Reading the interface of a minibinder against an alpha/beta hydrolase

The starting design is a 66-residue minibinder that lays its first helix and its C-terminal end against an alpha/beta hydrolase from a Porticoccaceae bacterium. All structures and binding effects here are inferred by computation, and none has been measured.

Target sequence: MISIGVPTVPLPLLLVPGSLCTDVLFQAQISAFKSDREVLVGDFSNCDSIETMATKVLTEAPAEFALAGLSMGGIVAFEMFRQAPERIERIALLGTNPRGELPEHVPVRHQQINNIAQGGVESLKTLVSQQLMPKYAFKSEQLLQLEPLVMEMALDVGTDEFINQWRALASRTDSWSTLKDIHCPALILCGVHDAQCNEKLHRNMALEIKHAKLEIIEEAGHLSTLDAPEQVNKALENWLNS

Starting binder: MFDLDDDEYESLKRSLRYAVRYLKKKYKGGIPSSPLAPLFGDNFDFDDDDDIPPEALEAYYLMPVI

The two are predicted to dock like this:
Amino acid sequence: MISIGVPTVPLPLLLVPGSLCTDVLFQAQISAFKSDREVLVGDFSNCDSIETMATKVLTEAPAEFALAGLSMGGIVAFEMFRQAPERIERIALLGTNPRGELPEHVPVRHQQINNIAQGGVESLKTLVSQQLMPKYAFKSEQLLQLEPLVMEMALDVGTDEFINQWRALASRTDSWSTLKDIHCPALILCGVHDAQCNEKLHRNMALEIKHAKLEIIEEAGHLSTLDAPEQVNKALENWLNS
Amino acid sequence: MFDLDDDEYESLKRSLRYAVRYLKKKYKGGIPSSPLAPLFGDNFDFDDDDDIPPEALEAYYLMPVI
């Protein structure tokens, strides 16, 4: 890099998607930020634990970066921070949960894994329609518009990676204690209608992080980057410049 | 039922109402194999919060999707 005066190469933005998601989850963020900086989407394929997902993403990441994770991507981000805190210049945690898997969820995850292993892509489609979309429920009309994107992403991820991701989620450990170690600029963002990772959880996360900025998005559910892309982009812009 | 305060519990009920509306629109006649199937019965008044069966709310809560 050659620079005279003010640096001309801003910090890269690394986006880590949620389970069964692709870069489509972040299409509005990629569009908004790619002219100003390098924008990367984490690849955790062929990993069946949060730890190995974090290691793979870190191995392929630039030396230092701004990190944003949504849902499972936020869980991966907590582990990335634990492994290499010095590389993460600022962190954004969107609709996520630093707690370990609930004991009562583990049998459900294993049943979901078994169903997909036996039924293949048709069982994956059924899971999307009957289990994922109901948890993304925010408003009926927006949910109907959302489903084609969620289905496209899930089918692109596929059954083998679904099983990897569900195994990673089922075995994940508690990352709550990592929050107090976050001293860099931090964004904590949650949709009001998030049925999976609720507003109270995000308020409590923000209380644990000394300089956190809390953003509660009134017209968003779990997939806030798709539900309210403009509001999420504004929050991320403020966080990147903070 | 769960370690949820009153606000969290009401928020979960609200989310479940949107979920059921979506499923009813998408699946005429309900989804018999779903844990949410009891909410599709003709005798169930879903629009009254007091009528949500505890087992359906529990099943919805236990549907992990992260």
């Amino acid at each position: 890099m050659i620079s005279i005066g003010v640096p001309t190469v801003p910090l890269p933005l690394l986006l880590v998607p949620g389970s069964l998601c692709t870069d489509v989850l972040f299409q509005a963020q990629i569009s908004a930020f790619k002219s100003d900086r390098e924008v990367l989407v984490g690849d955790f394929s062929n990993c069946d634990s949060i730890e190995t997902m974090a290691t793979k993403v870190l191995t392929e990441a630039p030396a230092e970066f701004a990190l944003a994770g949504l849902s499972m991507g936020g869980i991966v981000a907590f582990e990335m921070f634990r492994q290499a805190p010095e590389r993460i210049e600022r962190i954004a945690l969107l609709g996520t949960n630093p707690r370990g898997e609930l004991p009562e969820h583990v049998p459900v995850r294993h049943q979901q894994i078994n169903n997909i292993a036996q039924g293949g892509v048709e069982s994956l489609k059924t899971l999307v329609s009957q289990q994922l979309m109901p948890k993304y429920a925010f408003k009926s009309e927006q949910l109907l518009q959302l489903e084609p994107l969620v289905m496209e992403m899930a089918l692109d991820v596929g059954t083998d990676e679904f099983i990897n991701q569900w195994r990673a989620l089922a075995s994940r450990t508690d990352s709550w204690s990592t929050l107090k170690d976050i001293h860099c600029p931090a964004l904590i963002l949650c949709g009001v209608h998030d049925a999976q990772c609720n507003e109270k959880l995000h308020r409590n996360m923000a209380l644990e992080i000394k300089h956190a900025k809390l953003e509660i998005i009134e017209e968003a559910g779990h997939l806030s980057t798709l539900d309210a892309p403009e509001q999420v982009n504004k929050a991320l812009e403020n966080w990147l410049n903070s | 039922m769960f370690d949820l305060d009153d606000d969290e519990y009401e928020s979960l009920k609200r989310s479940l109402r949107y979920a059921v509306r979506y499923l009813k629109k998408k699946y005429k006649g309900g989804i018999p194999s779903s844990p949410l199937a009891p909410l599709f019965g003709d005798n169930f008044d879903f629009d009254d919060d007091d009528d949500i069966p505890p087992e359906a709310l529990e099943a919805y809560y236990l549907m992990p999707v992260i």

Along the binder's first helix, Y18 rests against the target's A137, F138 and K139, while A19 and L23 meet the target's P134. Binder Y22 lies among the target's M133, L143 and L144 and hydrogen-bonds to E147, which also pairs with binder K26. The binder's D5 and E8 form salt bridges with the target's K200. At the other end, binder residues Y60 to I66 run past the target's K135, H105 and R109 to reach S71 and C197. Every substitution below is in the binder, and each design is built on the running best and compared with it.

What happens when K25→L, A37→S and M63→I are made together? Computed binding goes up, and this design becomes the running best. In the first helix, L25 keeps the contact with the target's L144, where a nonpolar side chain is a natural partner. S37, in the second helix, adds a hydrogen bond to the target's Q131 that alanine's side chain cannot make. In the tail, I63 preserves methionine's contacts with the target's Q131 and K135. No single substitution can be given the credit.

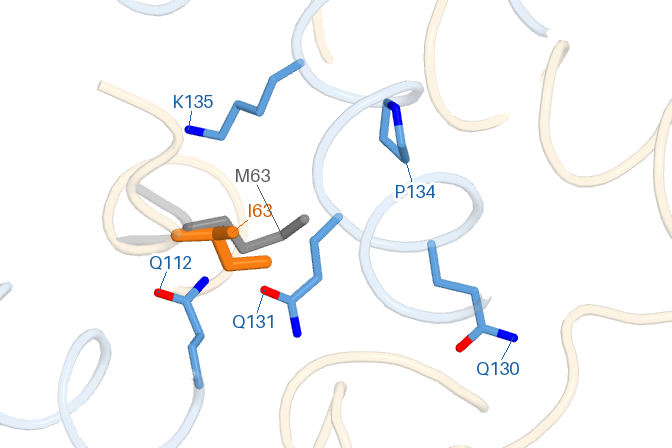
M63→I near the target's Q130, Q131 and K135, with the old side chain gray, the new one orange and target residues blue. Dashes in these pictures mark polar contacts in a single prediction; only those that persist from model to model count as bonds in the text.

How does the binder fare with L12→F, L25→F and Y60→Q? It is expected to be a much weaker binder, and no reliable bound structure emerges. Previously, L12 only grazed the target's A195, L25 met L144, and Y60, in the third helix, lay against P134, K135 and A195. Added bulk in the first helix or the loss of the ring at 60 could be responsible.

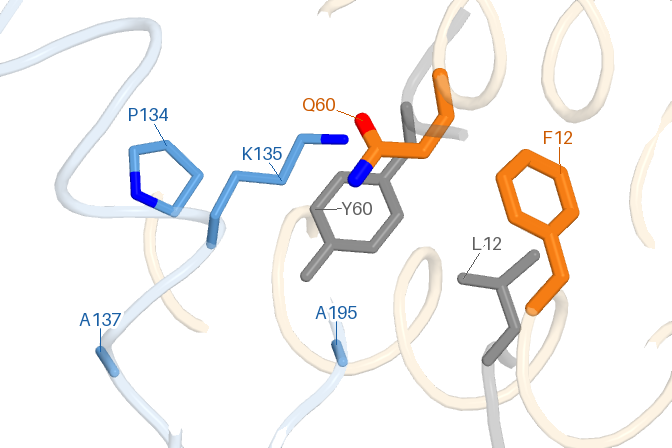
Y60→Q and L12→F beside the target's P134, K135, A137 and A195.

What does Y60→F do alone? Computed binding is essentially unchanged, so the running best stays. Without the hydroxyl, the hydrogen bond to the backbone of the target's P134 disappears, but F60 still leans on the target's K135 and keeps its backbone hydrogen bond there. The hydroxyl appears dispensable.

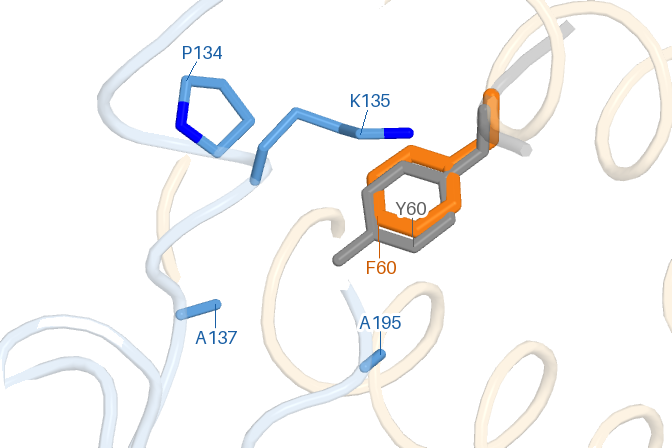
Y60→F with the target's P134, K135, A137 and A195.

What follows from L23→H, L36→N and P64→R? The combination is computed to be strongly unfavorable, and the binder cannot be placed with confidence. L23 had covered the target's P134, L36 had lain along N115, S123, T126 and L127, and P64 had nestled among H105, V108, R109 and Q112. All three become polar, and an arginine near the target's R109 may also be repelled.

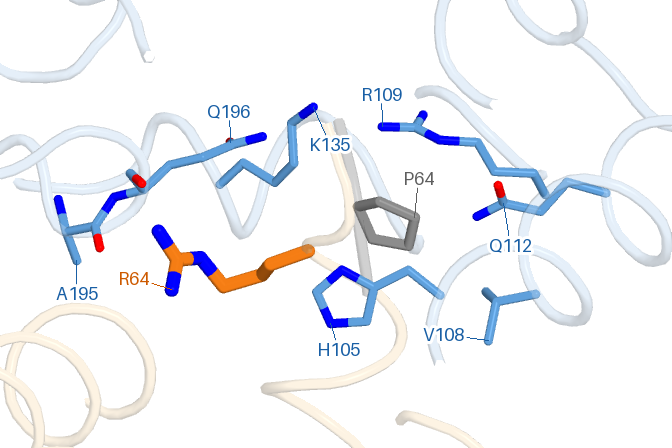
P64→R among the target's H105, V108, R109 and Q112.

How do Y18→R, R21→G and Y22→E affect the first helix? Computed binding goes down sharply, and the binder shifts on the target. R18 retains only the target's F138 from the patch tyrosine covered, and G21 gives up a faint contact with S140. E22 holds nothing steadily, whereas Y22 reached the target's M133, L143, L144 and E147. A carboxylate probably suits neither those nonpolar residues nor E147, and glycine may loosen the helix.

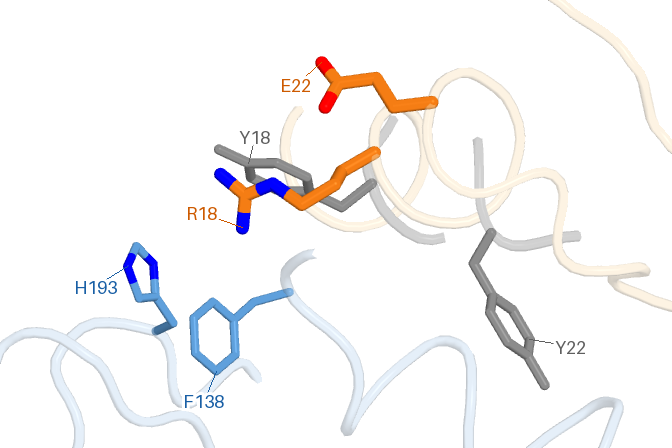
Y22→E and Y18→R with the target's F138 and H193, the earlier binder overlaid on the new pose.

What is the effect of A19→L? This single substitution is computed to be highly unfavorable. L19 still touches the target's P134, but binder L23 loses its own contact with that proline, and binder E8 parts from the target's K200. The likely explanation is that alanine lets the helix sit close, while leucine disturbs its seating.

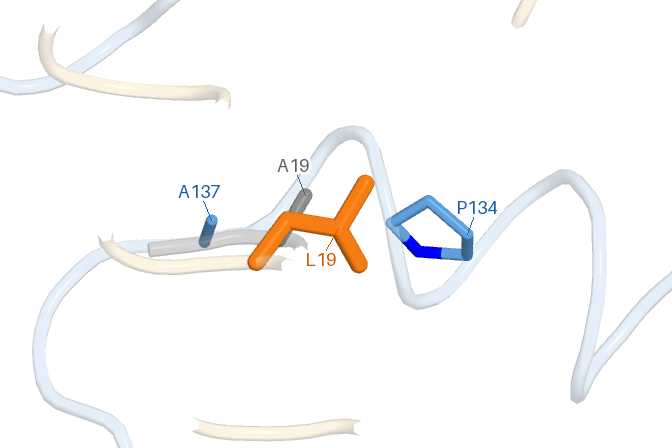
A19→L next to the target's P134 and A137.

And E8→G, earlier in the same helix? The design is expected to be a weaker binder. E8 had hydrogen-bonded to the target's N198 and formed a salt bridge with K200, while G8 merely brushes N198. Binder L25 also leaves the target's L144. Both the lost polar contacts and glycine's poor fit in a helix may contribute.

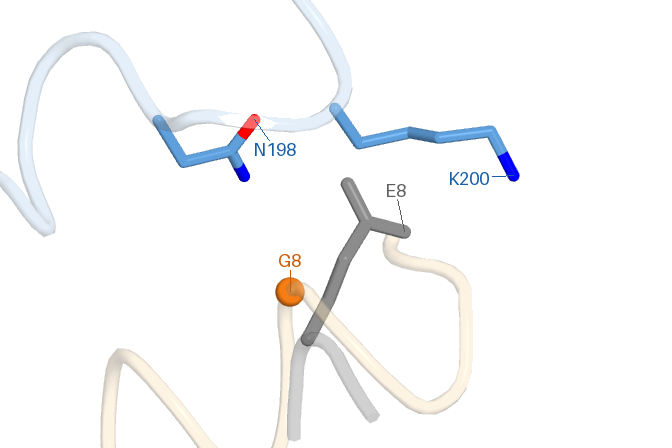
E8→G beside the target's N198 and K200.

Where does Y22→N leave the design? Computed binding goes down. N22 hydrogen-bonds to the side chain and backbone of the target's S140 and still touches L143, but it no longer reaches M133, L144 or E147. New hydrogen bonds apparently do not repay the loss of a broad ring over nonpolar surface.

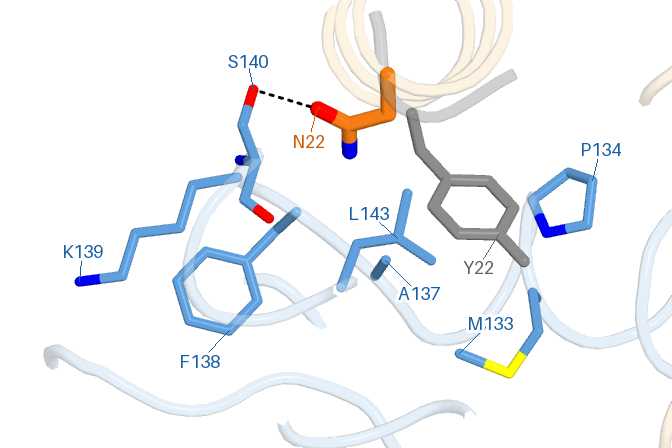
Y22→N with the target's M133, S140 and L143 among the surrounding residues.

What comes of E8→D, Y61→F and I63→M? Together they are computed to be unfavorable. D8 keeps the polar links to the target's N198 and K200, F61 settles against L102, E104 and H105 where tyrosine made only slight contact, and M63 holds Q131 and K135. These contacts do not explain the decline, although the binder's second helix does lose contact with the target's N115, S123 and Q130.

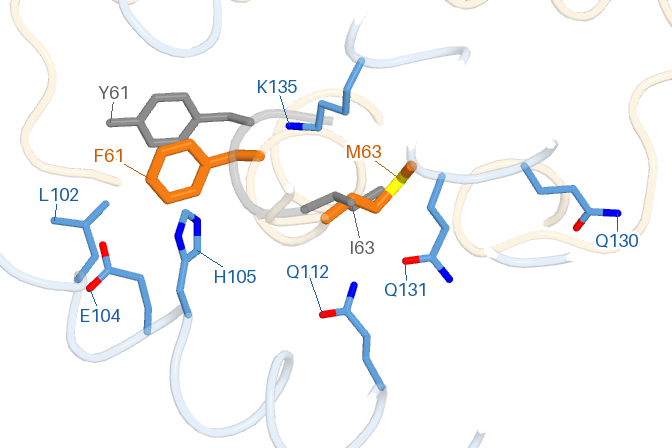
I63→M and Y61→F near the target's L102, E104, H105, Q131 and K135.

How does E8→D fare alongside P32→N and V65→Q? The result is expected to be a weaker binder. D8 keeps the salt bridge with the target's K200 but not the hydrogen bond to N198, and N32 gives up a marginal loop contact with Q130. In the tail, V65 had touched the target's L132, K135 and Q196 and made a backbone hydrogen bond to S19; Q65 retains only Q196. That site may prefer a compact nonpolar side chain, though the substitution is not isolated.

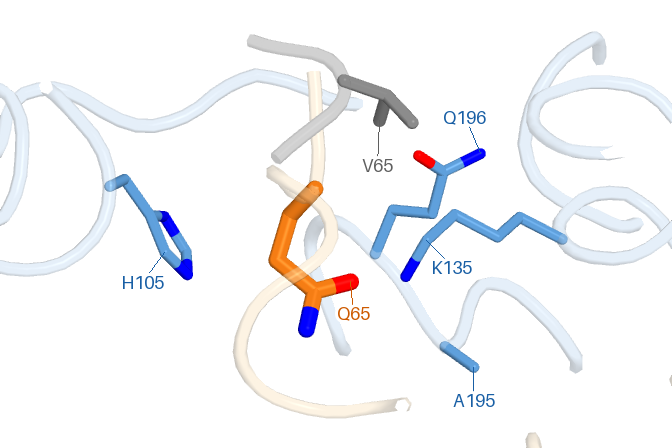
V65→Q with the target's H105, K135, A195 and Q196, the earlier binder overlaid on the new pose.

What do S15→P, Y18→R and F40→W bring? Computed binding stays about level, and none is carried forward. P15 touches the target's A195 as serine did. R18 keeps the target's F138 and trades A137 and K139 for a hydrogen bond to H193, while W40 keeps Q130 but releases Q131 and P134. Since R18 is tolerated here, the earlier drop with Y18→R more likely came from the substitutions at 21 and 22.

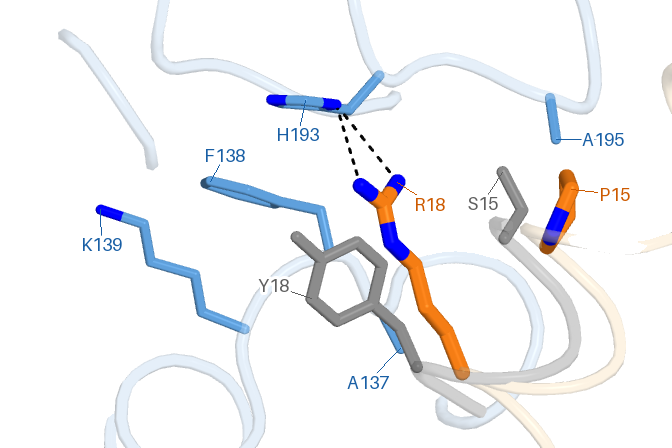
Y18→R and S15→P near the target's A137, F138, K139, H193 and A195.

How do A19→W, P35→H and Y60→S turn out? Computed binding goes down. W19 reaches the target's M133 as well as P134, H35 loses proline's backbone hydrogen bond to the target's N115, and S60 keeps only the backbone hydrogen bond to K135. Either crowding at 19 or the missing ring at 60 could matter. This drop is smaller than with A19→L, so size at 19 does not by itself set the penalty.

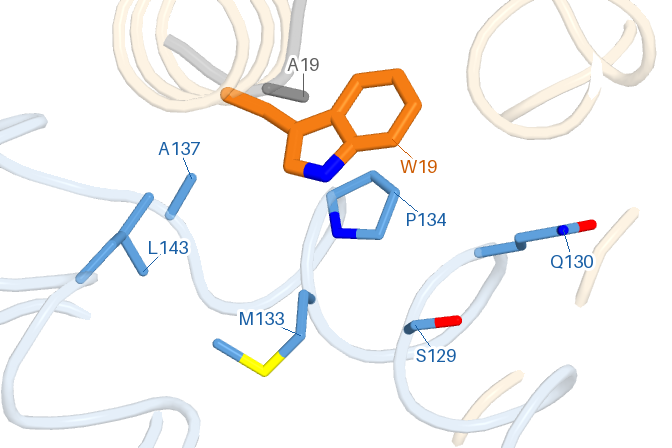
A19→W facing the target's M133, P134, A137 and L143.

What does P35→I do at the second helix? The design is expected to be a stronger binder and becomes the running best. I35 gives up the backbone hydrogen bond to the target's N115 and rests against Q130. Elsewhere, binder Y22 gains the target's A137 and S140, and binder K26 gains L144, although E8 loses its polar links to the target's N198 and K200. Replacing a rigid proline may let the binder settle more closely around Y22.

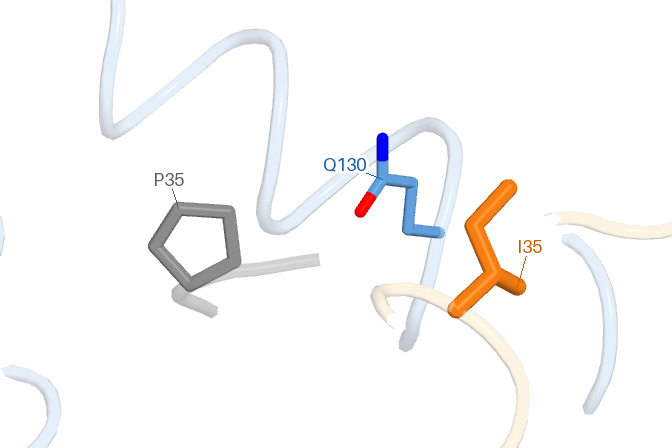
P35→I beside the target's Q130, the earlier binder overlaid on the new pose.

With I35 in place, what about L36→I? It is computed to be neutral and is not kept. Position 36 now has no lasting contact with the target as either leucine or isoleucine, so exchanging similar side chains probably has little to act on.

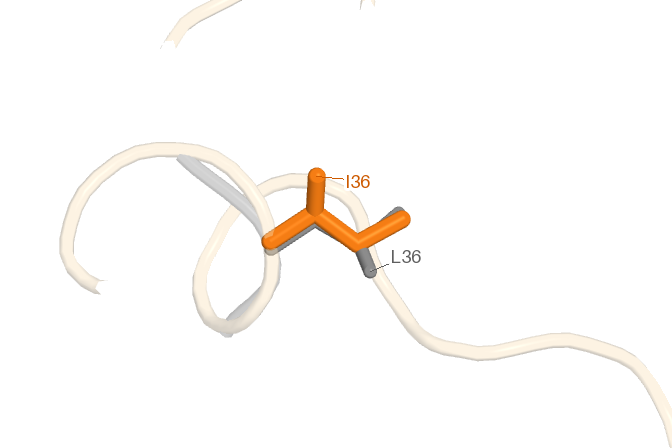
L36→I, with no target residue near enough to be drawn.

How does Y60→F behave in this background? Again, computed binding hardly moves, and Y60 stays. Both residues lie against the target's K135 and hydrogen-bond to it through the backbone, which supports the inference that either ring will do.

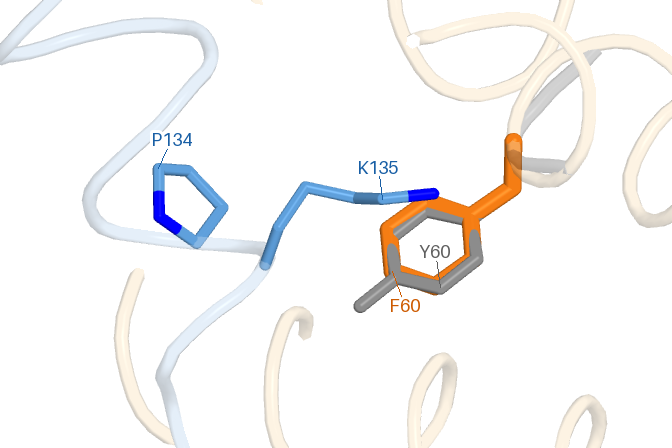
Y60→F with the target's P134 and K135.

What results from F2→M, A19→M and Y22→R? This is expected to be a far weaker binder. In the N-terminal loop, M2 loses phenylalanine's contact with the target's E104. M19 touches the target's P134, but binder L23 lets go of it, as it did with L19. R22 forms a salt bridge with the target's E147, bonds to the backbone of S129 and keeps L143, yet abandons M133, P134, A137 and L144. Both helix substitutions are plausible causes, given the earlier single changes at those positions.

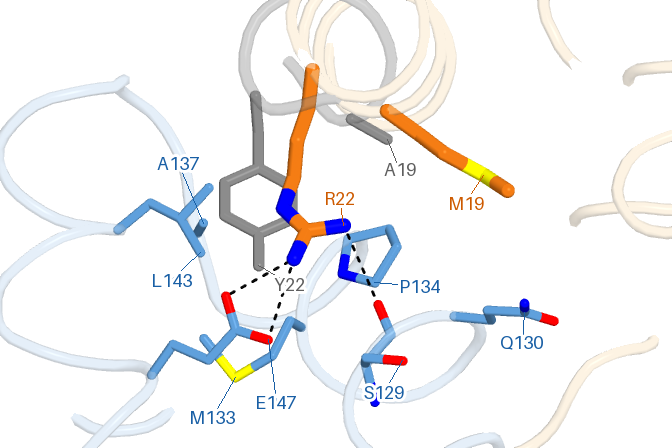
Y22→R and A19→M near the target's S129, M133, P134, L143 and E147.

What happens with E8→R, A19→V and S34→K? Computed binding falls steeply, and no dependable pose is found. E8 and S34 had only skimmed the target's N198 and Q130, respectively, while A19 sat against P134. Branched valine may upset that close fit, and R8 could bring positive charge near the target's K200, but there is no trustworthy structure to decide between these ideas.

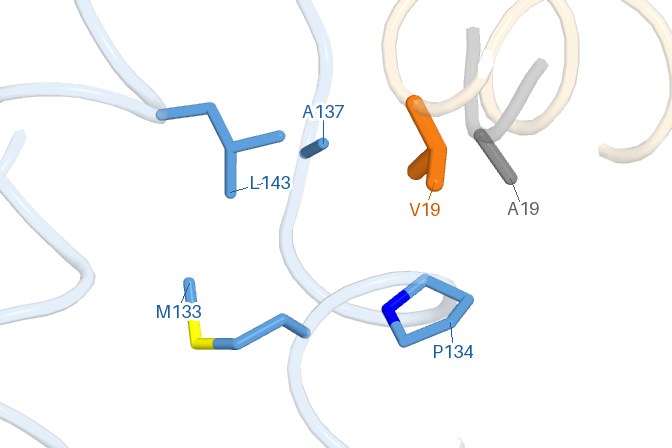
A19→V with the target's M133, P134, A137 and L143.

What difference does R21→A make? It is computed to be unfavorable. Arginine and alanine both just graze the target's S140, and neighboring binder Y22 loses its contact with the target's A137. The direct contacts say little about why, so the effect may be indirect.

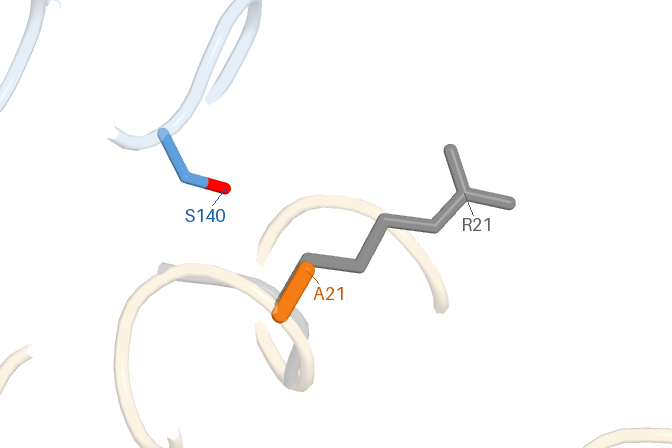
R21→A beside the target's S140.

The overall best is the design carrying K25→L, P35→I, A37→S and M63→I. It is expected to be a much stronger binder than the start, and its interface is modelled with confidence.

Final binder: MFDLDDDEYESLKRSLRYAVRYLKLKYKGGIPSSILSPLFGDNFDFDDDDDIPPEALEAYYLIPVI

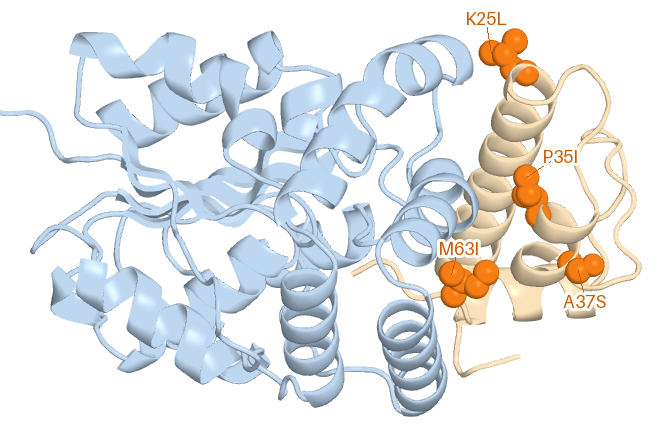
The whole final complex, with the target pale blue, the binder pale orange and side chains that differ from the start as orange spheres.

The predictions favor a first helix seated closely on the target's surface from M133 to E147. Binder position 22 is best served by tyrosine, which covers nonpolar residues and still hydrogen-bonds to the target's E147. Position 19 favors alanine against the target's P134, with L23 alongside. L25 and K26 meet the target's L144, K26 also pairs with E147, and R21 is worth keeping despite its slight contact. In the second helix, isoleucine is preferred to proline at 35, beside the target's Q130.

At the C-terminal end, the predictions favor an aromatic ring at 60 against the target's K135, with or without a hydroxyl. The nonpolar run from I63 to I66 is retained, with P64 by the target's H105 and R109 and V65 by L132 and Q196, though the evidence there comes from combined substitutions. What the predictions advise against is a larger residue at 19, a short polar or charged one at 22, glycine at 8 and, less certainly, polar replacements at 23, 64 and 65.